Mutating a minibinder against human retinoschisin

The target is the F5/8 type C domain of human retinoschisin.

Target sequence: CPYHKPLGFESGEVTPDQITCSNPEQYVGWYSSWTANKARLNSQGFGCAWLSKFQDSSQWLQIDLKEIKVISGILTQGRCDIDEWMTKYSVQYRTDERLNWIYYKDQTGNNRVFYGNSDRTSTVQNLLRPPIISRFIRLIPLGWHVRIAIRMELLEC

Starting binder: MFTREELLEMAKFFFKGFKFDEAIFWKTVKDFDPDKKEFTEKDAMEIIDEVMHIQLTKQFYNKYDVNIIDEVIEKLLKERFSEFMKKRNQ

Every structure and outcome described here is a prediction from a structural model, and none has been verified by measurement.

1. What does E50→M + V66→D do to the starting binder? Its E50, on helix 3, touches target W34 and F46 and forms a salt bridge with R79, close to the like-charged D81. Its V66, on helix 4, rests against target Q55, V146 and R147. Prediction: A large loss, so the starting design stays. The candidate cannot be placed reliably on the target. Removing a salt bridge and pushing a charge against target V146 could each be costly.

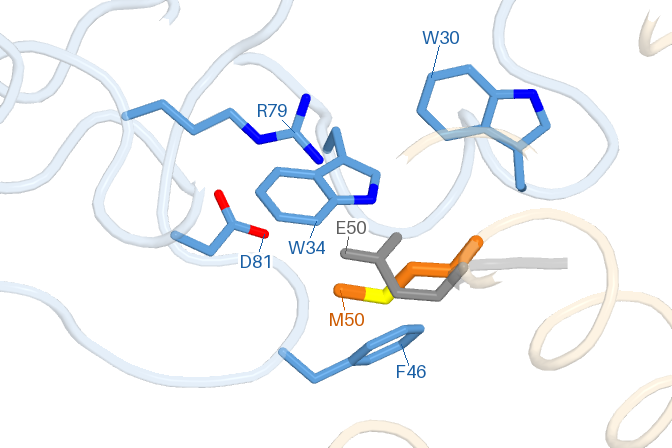
E50→M near target W34, F46, R79 and D81, with the old side chain in gray, the new one in orange and target residues in blue. The close-ups each come from a single predicted structure, whose polar contacts are dashed; the text counts only contacts that most of the models share.

2. How does I54→N + D70→Y fare? Binder I54, on helix 3, lies against target I82, while binder D70, on helix 4, pairs with the positive charge of target R147. Prediction: This candidate ranks far lower and is dropped. No dependable binding arrangement emerges, perhaps because it gives up a hydrophobic contact and a charge pair together.

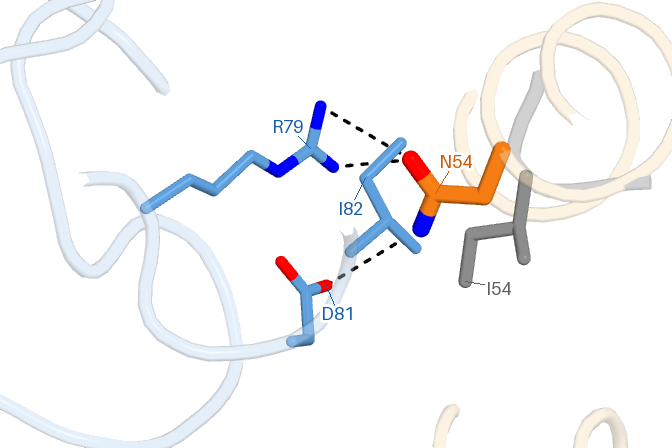
I54→N beside target R79, D81 and I82.

3. What about F32→L + D49→W? Binder F32, on helix 2, touches target F46, and binder D49, on helix 3, touches target W30. Prediction: The rank hardly moves, and neither mutation is kept. The leucine still meets target F46, and the tryptophan spreads across target W30, Y31, W34 and L51. Binder V66, however, loses target Q55 and V146, so gains in one region may be offset in another.

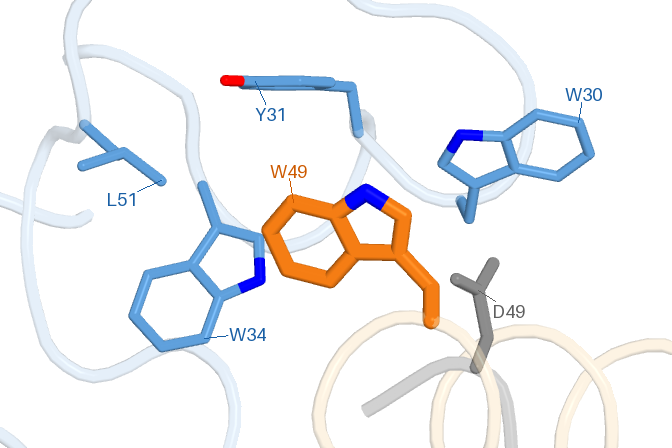
D49→W with target W30, Y31, W34 and L51.

4. What follows from E50→H + K58→M, both on helix 3? Binder E50 lies against target W34 and F46, near both R79 and D81, while binder K58 has no lasting contact. Prediction: A gain, making this the best design so far. The histidine touches target W30, W34 and F46 and hydrogen-bonds to S33, and the methionine reaches target I82. Relief of repulsion from target D81 and added hydrophobic contact are both plausible causes.

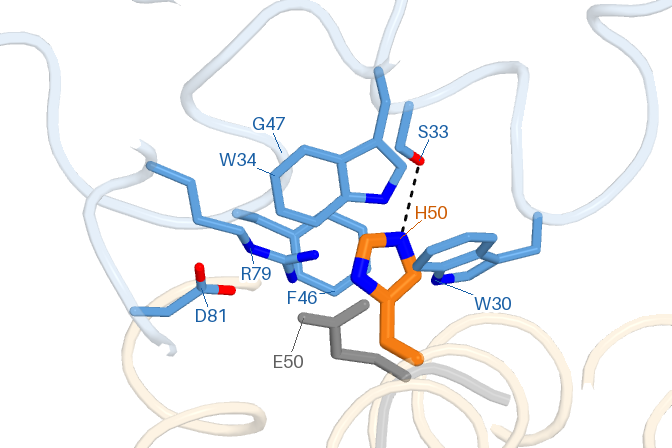
E50→H among target W30, S33, W34, F46, R79 and D81.

5. Is H53→D + Y61→K helpful or harmful? Binder H53, on helix 3, leans on target W30, and binder Y61, in a loop, lies against target V146. Prediction: It is very harmful and is discarded. The aspartate keeps target W30 and adds salt bridges to R79 and R147, while the lysine still touches target V146. These contacts do not readily explain the loss, though lysine may cover a valine less well than an aromatic ring does.

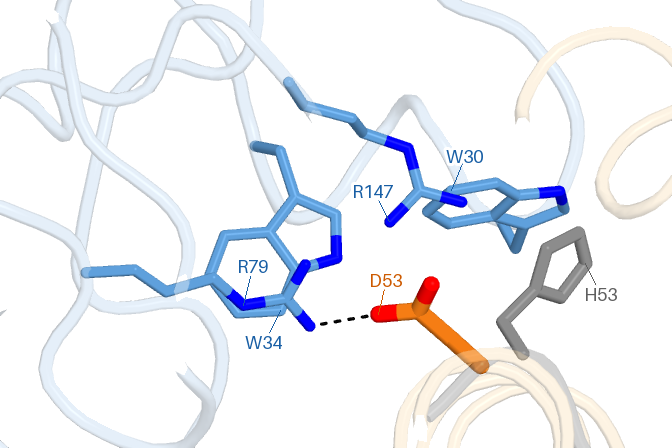
H53→D with target W30, W34, R79 and R147.

6. Where does D31→I + H50→M rank? Binder D31, on helix 2, meets target G45 and F46. Binder H50 contacts target W30, S33, W34 and F46. Prediction: Far below the best design so far, which stands. The isoleucine only grazes target F46 and D81, and the methionine retains F46 alone. Binder T28 and M58 also lose contacts. A looser fit around the target's aromatic residues is a likely cause, and either mutation could contribute.

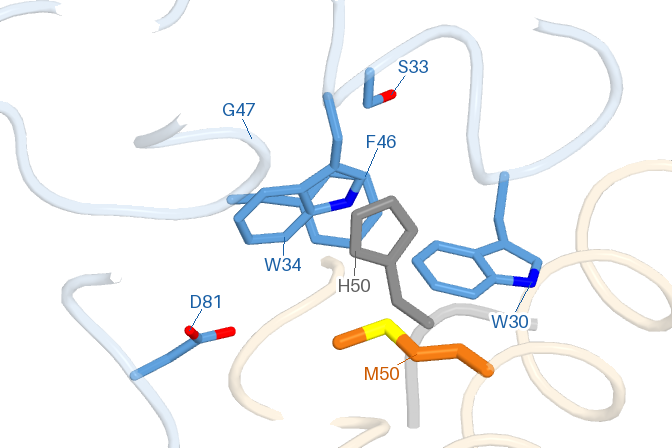
H50→M near target W30, S33, W34 and F46.

7. What should we expect of E46→M + D65→P + N67→E? Binder E46, on helix 3, brushes target F46, and binder N67, on helix 4, brushes target K53. The binder's loop residue D65 has no stable partner. Prediction: This candidate is expected to be a stronger binder, and all three mutations are carried forward. The new glutamate hydrogen-bonds to the backbone of target Q55, while the methionine remains marginal and the proline makes no steady contact. The hydrogen bond may help, as may a loop stiffened by proline, but their effects cannot be separated.

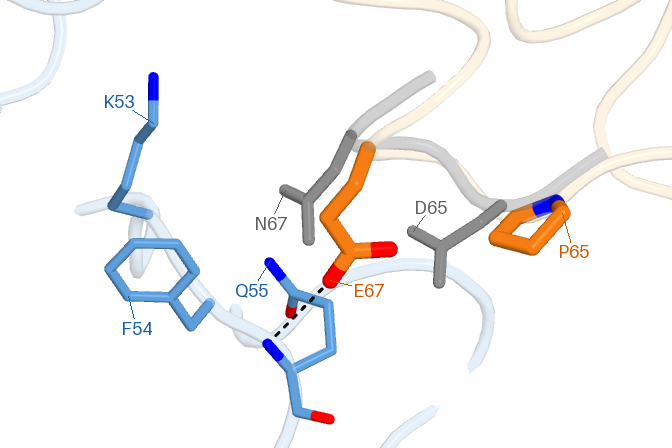
N67→E and D65→P with target K53, F54 and Q55.

8. How does H53→D + Y61→T compare? In the best design so far, H53 still touches target W30 and Y61 touches target V146. Prediction: It underperforms in silico and is set aside. The aspartate bridges to target R79 and R147, but the threonine scarcely reaches V146. The binder shifts, and its I54 leaves target I82. Losing the large ring at position 61 may outweigh the new charge pairs.

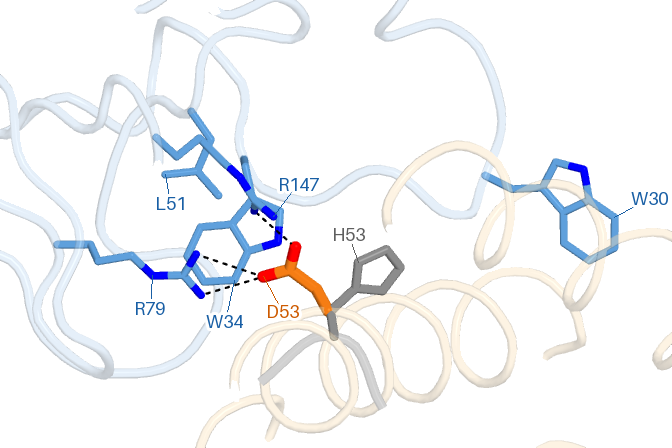
H53→D amid target W30, W34, L51, R79 and R147.

9. What happens with H53→E + D70→V? Binder H53 contacts target W30, while binder D70 has a hydrogen bond to target Y31 and a salt bridge to R147. Prediction: The pair is harmless but brings no gain, and is not adopted. The glutamate lies against target W30 without forming a salt bridge, and the valine touches target Y31. The charge pair at binder position 70 seems dispensable here, although a hydrogen bond gained between binder H50 and target S33 may compensate.

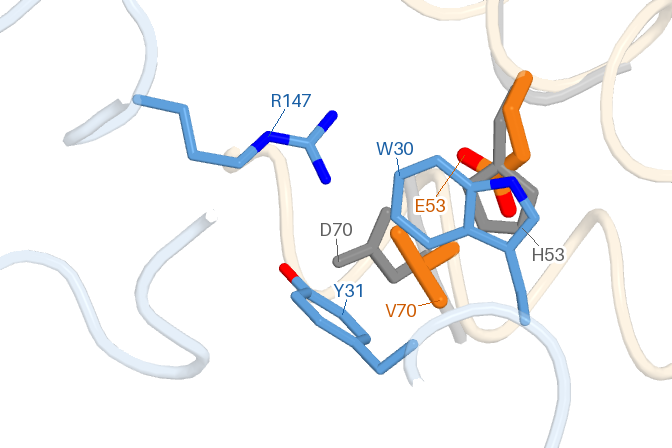
D70→V and H53→E beside target W30, Y31 and R147.

10. Does K42→E + M46→E + V72→I change the ranking? Binder K42, on helix 3, and V72, on helix 4, have no persistent target contact, and binder M46 only skims target F46. Prediction: The candidate is about level, so the best design so far is unchanged. Binder E46 settles against target F46, and the other mutated residues stay off the interface. The result suggests that methionine at position 46 is not essential.

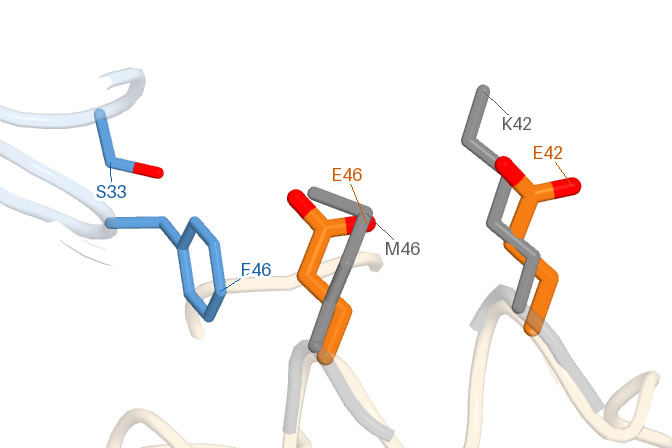
M46→E and K42→E with target S33 and F46.

11. What comes of H50→E + M58→L? Binder H50 sits against target W34 and F46, and binder M58 against target I82. Prediction: Neither a gain nor a loss, and the mutations are not retained. The glutamate keeps the aromatic contacts and hydrogen-bonds to target S33 and the G47 backbone, while the leucine holds target I82. The binder shifts, meeting target W30 through its residues 42, 45 and 46 instead of 49 and 53. The new hydrogen bonds may balance the cost of a negative charge near target D81.

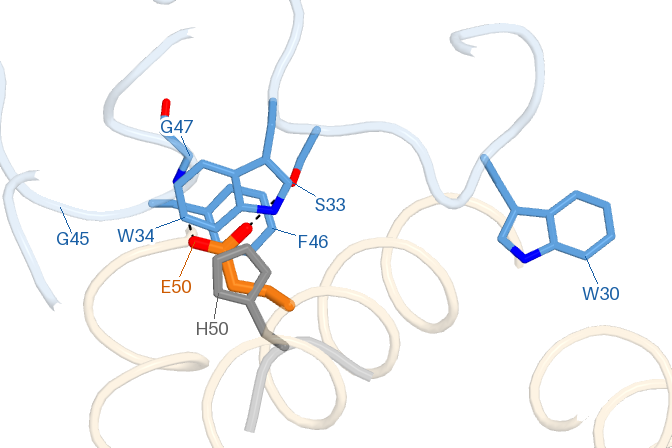
H50→E among target W30, S33, W34, F46 and G47.

12. And H53→D + V72→I? Binder H53 rests on target W30, and binder V72 has no regular partner on the target. Prediction: This candidate outperforms in silico and becomes the best design so far. The aspartate forms salt bridges with target R79 and R147, while the isoleucine stays out of contact. Charge pairing is the likelier cause, though an effect of I72 within the binder is possible. Candidates 5 and 8 make the same bridges but also replace binder Y61, which suggests that the tyrosine matters.

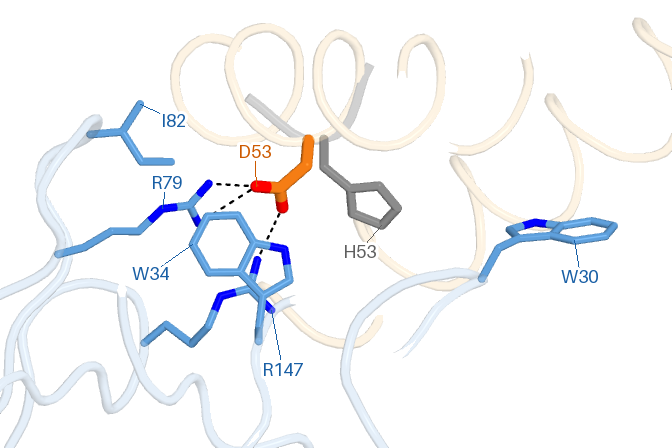
H53→D near target W30, R79, I82 and R147.

13. What is the effect of D53→W + L77→Y? Binder D53 pairs with target R79 and R147, whereas binder L77, on helix 4, makes no sustained contact. Prediction: The candidate is expected to be a much weaker binder and is rejected. The tryptophan touches target W30, Y31, L51 and R147, and the tyrosine finds no partner. The salt bridges at position 53 vanish, as does the bond from binder E67 to target Q55. Broad contact seems a poor substitute for a negative charge beside these arginines.

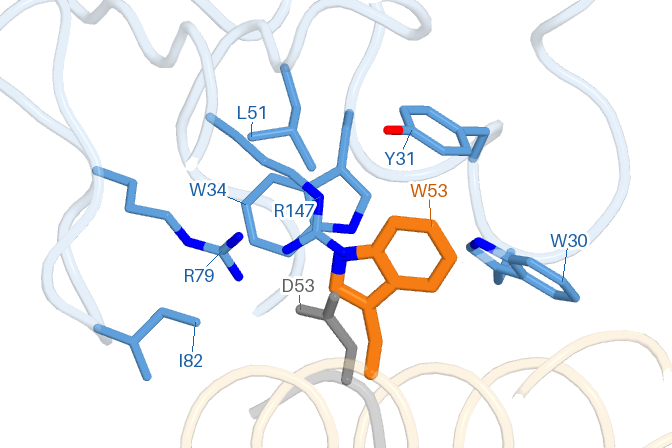
D53→W with target W30, Y31, L51, R79 and R147.

14. Where does K42→E + E74→I land? Neither binder K42, on helix 3, nor E74, on helix 4, steadily touches the target. Prediction: It ranks about the same and is not taken up. The new side chains also stay clear, which probably explains the lack of effect. Binder M46 loses target F46 and binder V66 loses target V146, at no evident cost.

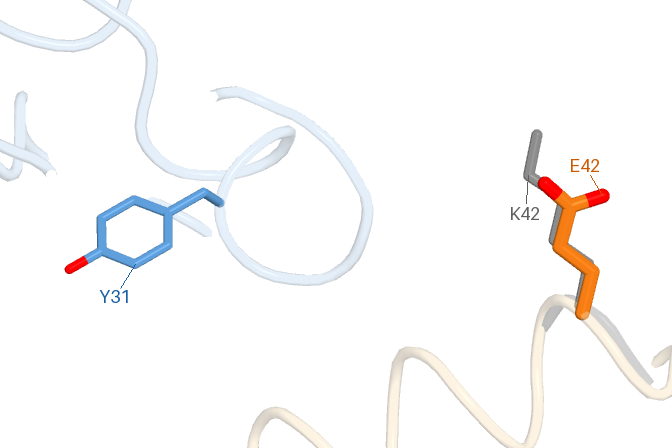
K42→E shown with target Y31.

15. How does the binder respond to H50→Y + Y61→L + V66→Y? Its H50 meets target W34 and F46, its Y61 meets target V146, and its V66 fits against target Q55, V146 and R147. Prediction: A large loss, with no trustworthy model of the complex, so nothing is kept. Tyrosine may be too bulky at position 50 or 66, and leucine removes the ring at 61, but no single mutation can be blamed.

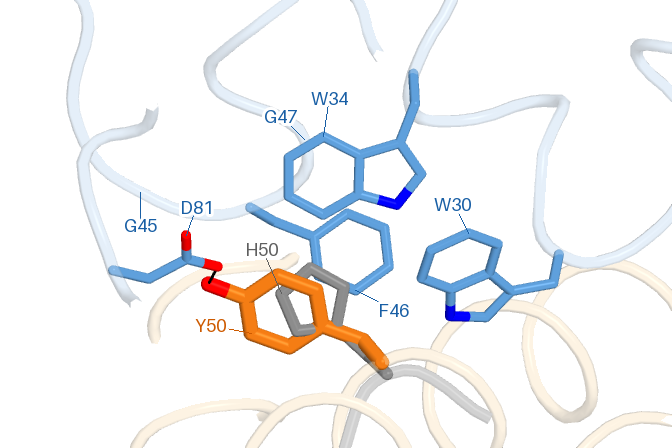
H50→Y near target W30, W34, F46 and D81.

16. What does H50→E + E67→N bring? Binder H50 touches target W34 and F46, and binder E67 bonds to the backbone of target Q55. Prediction: The pair is very harmful and is left behind. The glutamate touches target F46, hydrogen-bonds to W30 and pairs with R79, but lies near D81. The asparagine has no steady contact, and binder T28 and D31 come away from target F46. Candidate 11 tolerates E50, so the difference may lie in the lost backbone bond, or in crowded negative charge now that binder D53 is present.

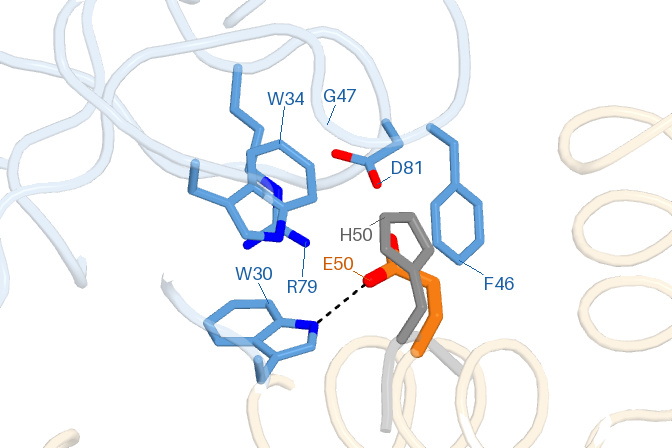
H50→E beside target W30, F46, R79 and D81.

17. What about K42→E + M45→K? Both positions are on binder helix 3, and neither has a lasting target contact. Prediction: The candidate ranks far lower and is dropped. Neither new residue engages the target, yet binder V66 loses target V146 and binder E67 loses its bond to target Q55. Since K42→E appears in the neutral candidates 10 and 14, suspicion falls on M45→K. It might disturb the binder's own fold, but the contacts do not show how.

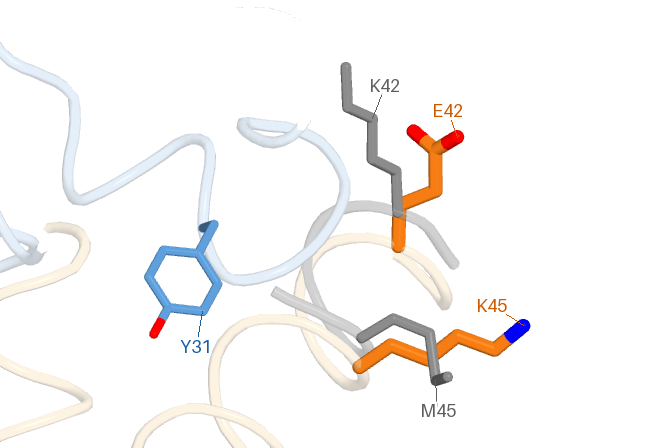
K42→E and M45→K with target Y31.

18. How does M45→I + E67→Q turn out? Binder M45 is off the interface, and binder E67 hydrogen-bonds to the target's Q55 backbone. Prediction: Essentially no change, and the best design so far stays. The isoleucine makes no stable contact, while the glutamine lies against target F54 in place of the backbone bond. That trade may be roughly even, and position 45 may simply need to remain hydrophobic.

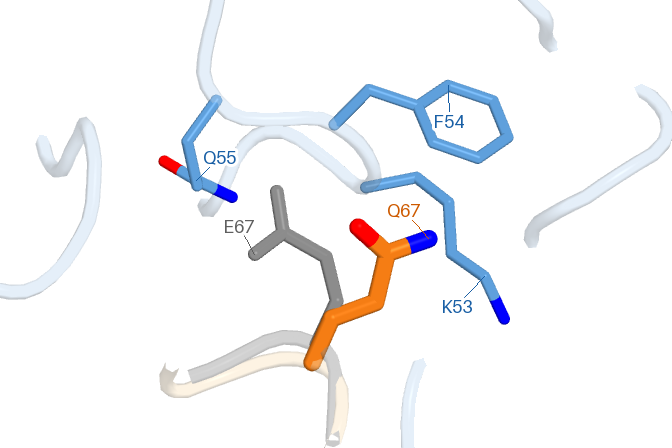
E67→Q beside target K53, F54 and Q55.

19. What results from K42→F + H50→W? Binder K42 has no steady partner, and binder H50 lies against target W34 and F46. Prediction: The candidate underperforms by a wide margin in silico and is not kept. The phenylalanine stays out of contact. The tryptophan loses target W34, touches G45 and F46 and hydrogen-bonds to D81, while binder T28 and D31 lose their hold on that patch. The larger ring probably displaces helix 2 from target F46.

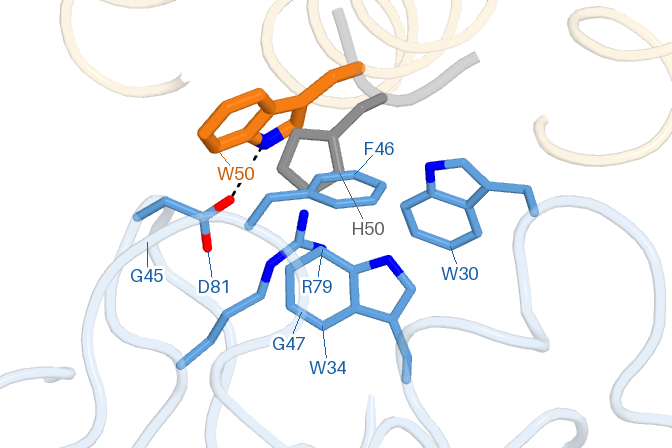
H50→W among target W34, G45, F46 and D81.

The best design overall is candidate 12, which ranks far higher than the start and has a confidently predicted interface. It carries E46→M + E50→H + H53→D + K58→M + D65→P + N67→E + V72→I.

Final binder: MFTREELLEMAKFFFKGFKFDEAIFWKTVKDFDPDKKEFTEKDAMMIIDHVMDIQLTMQFYNKYPVEIIDEIIEKLLKERFSEFMKKRNQ

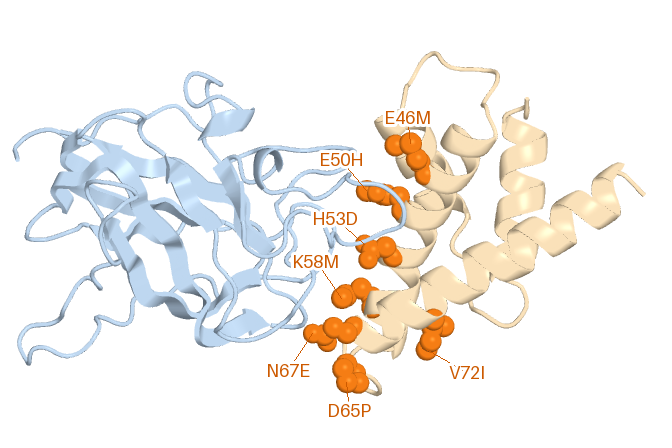
The whole final complex, with the target in pale blue, the binder in pale orange and side chains that differ from the start as orange spheres.

What, then, does this target want from a binder? Its site consists mostly of loops, which present aromatic rings, aliphatic side chains and arginines. The predictions favor an aspartate at binder position 53 to pair with target R79 and R147. Glutamate there is not modelled to make those bridges. At position 50 they favor histidine against target W34 and F46, which leaves room for binder T28, D31 and F32 to gather around that same F46. Glutamate at 50 is tolerated only in some settings.

Along the rest of the interface, the predictions favor largely nonpolar contact: binder I54, T57 and M58 around target I82, with the ring of binder Y61 and the compact V66 against target V146. Binder E67 adds a hydrogen bond to the target's Q55 backbone and binder D70 a salt bridge to target R147, though both positions appear to allow some substitution.

The predictions disfavor candidates with methionine or a larger aromatic residue at 50, tryptophan at 53, a replacement for Y61, asparagine at 54, aspartate or tyrosine at 66, or lysine at 45. Each of these comes with other mutations, so the individual penalties are inferred. Across the series, matching charge and size to the target fares better in silico than adding bulk to touch more of it.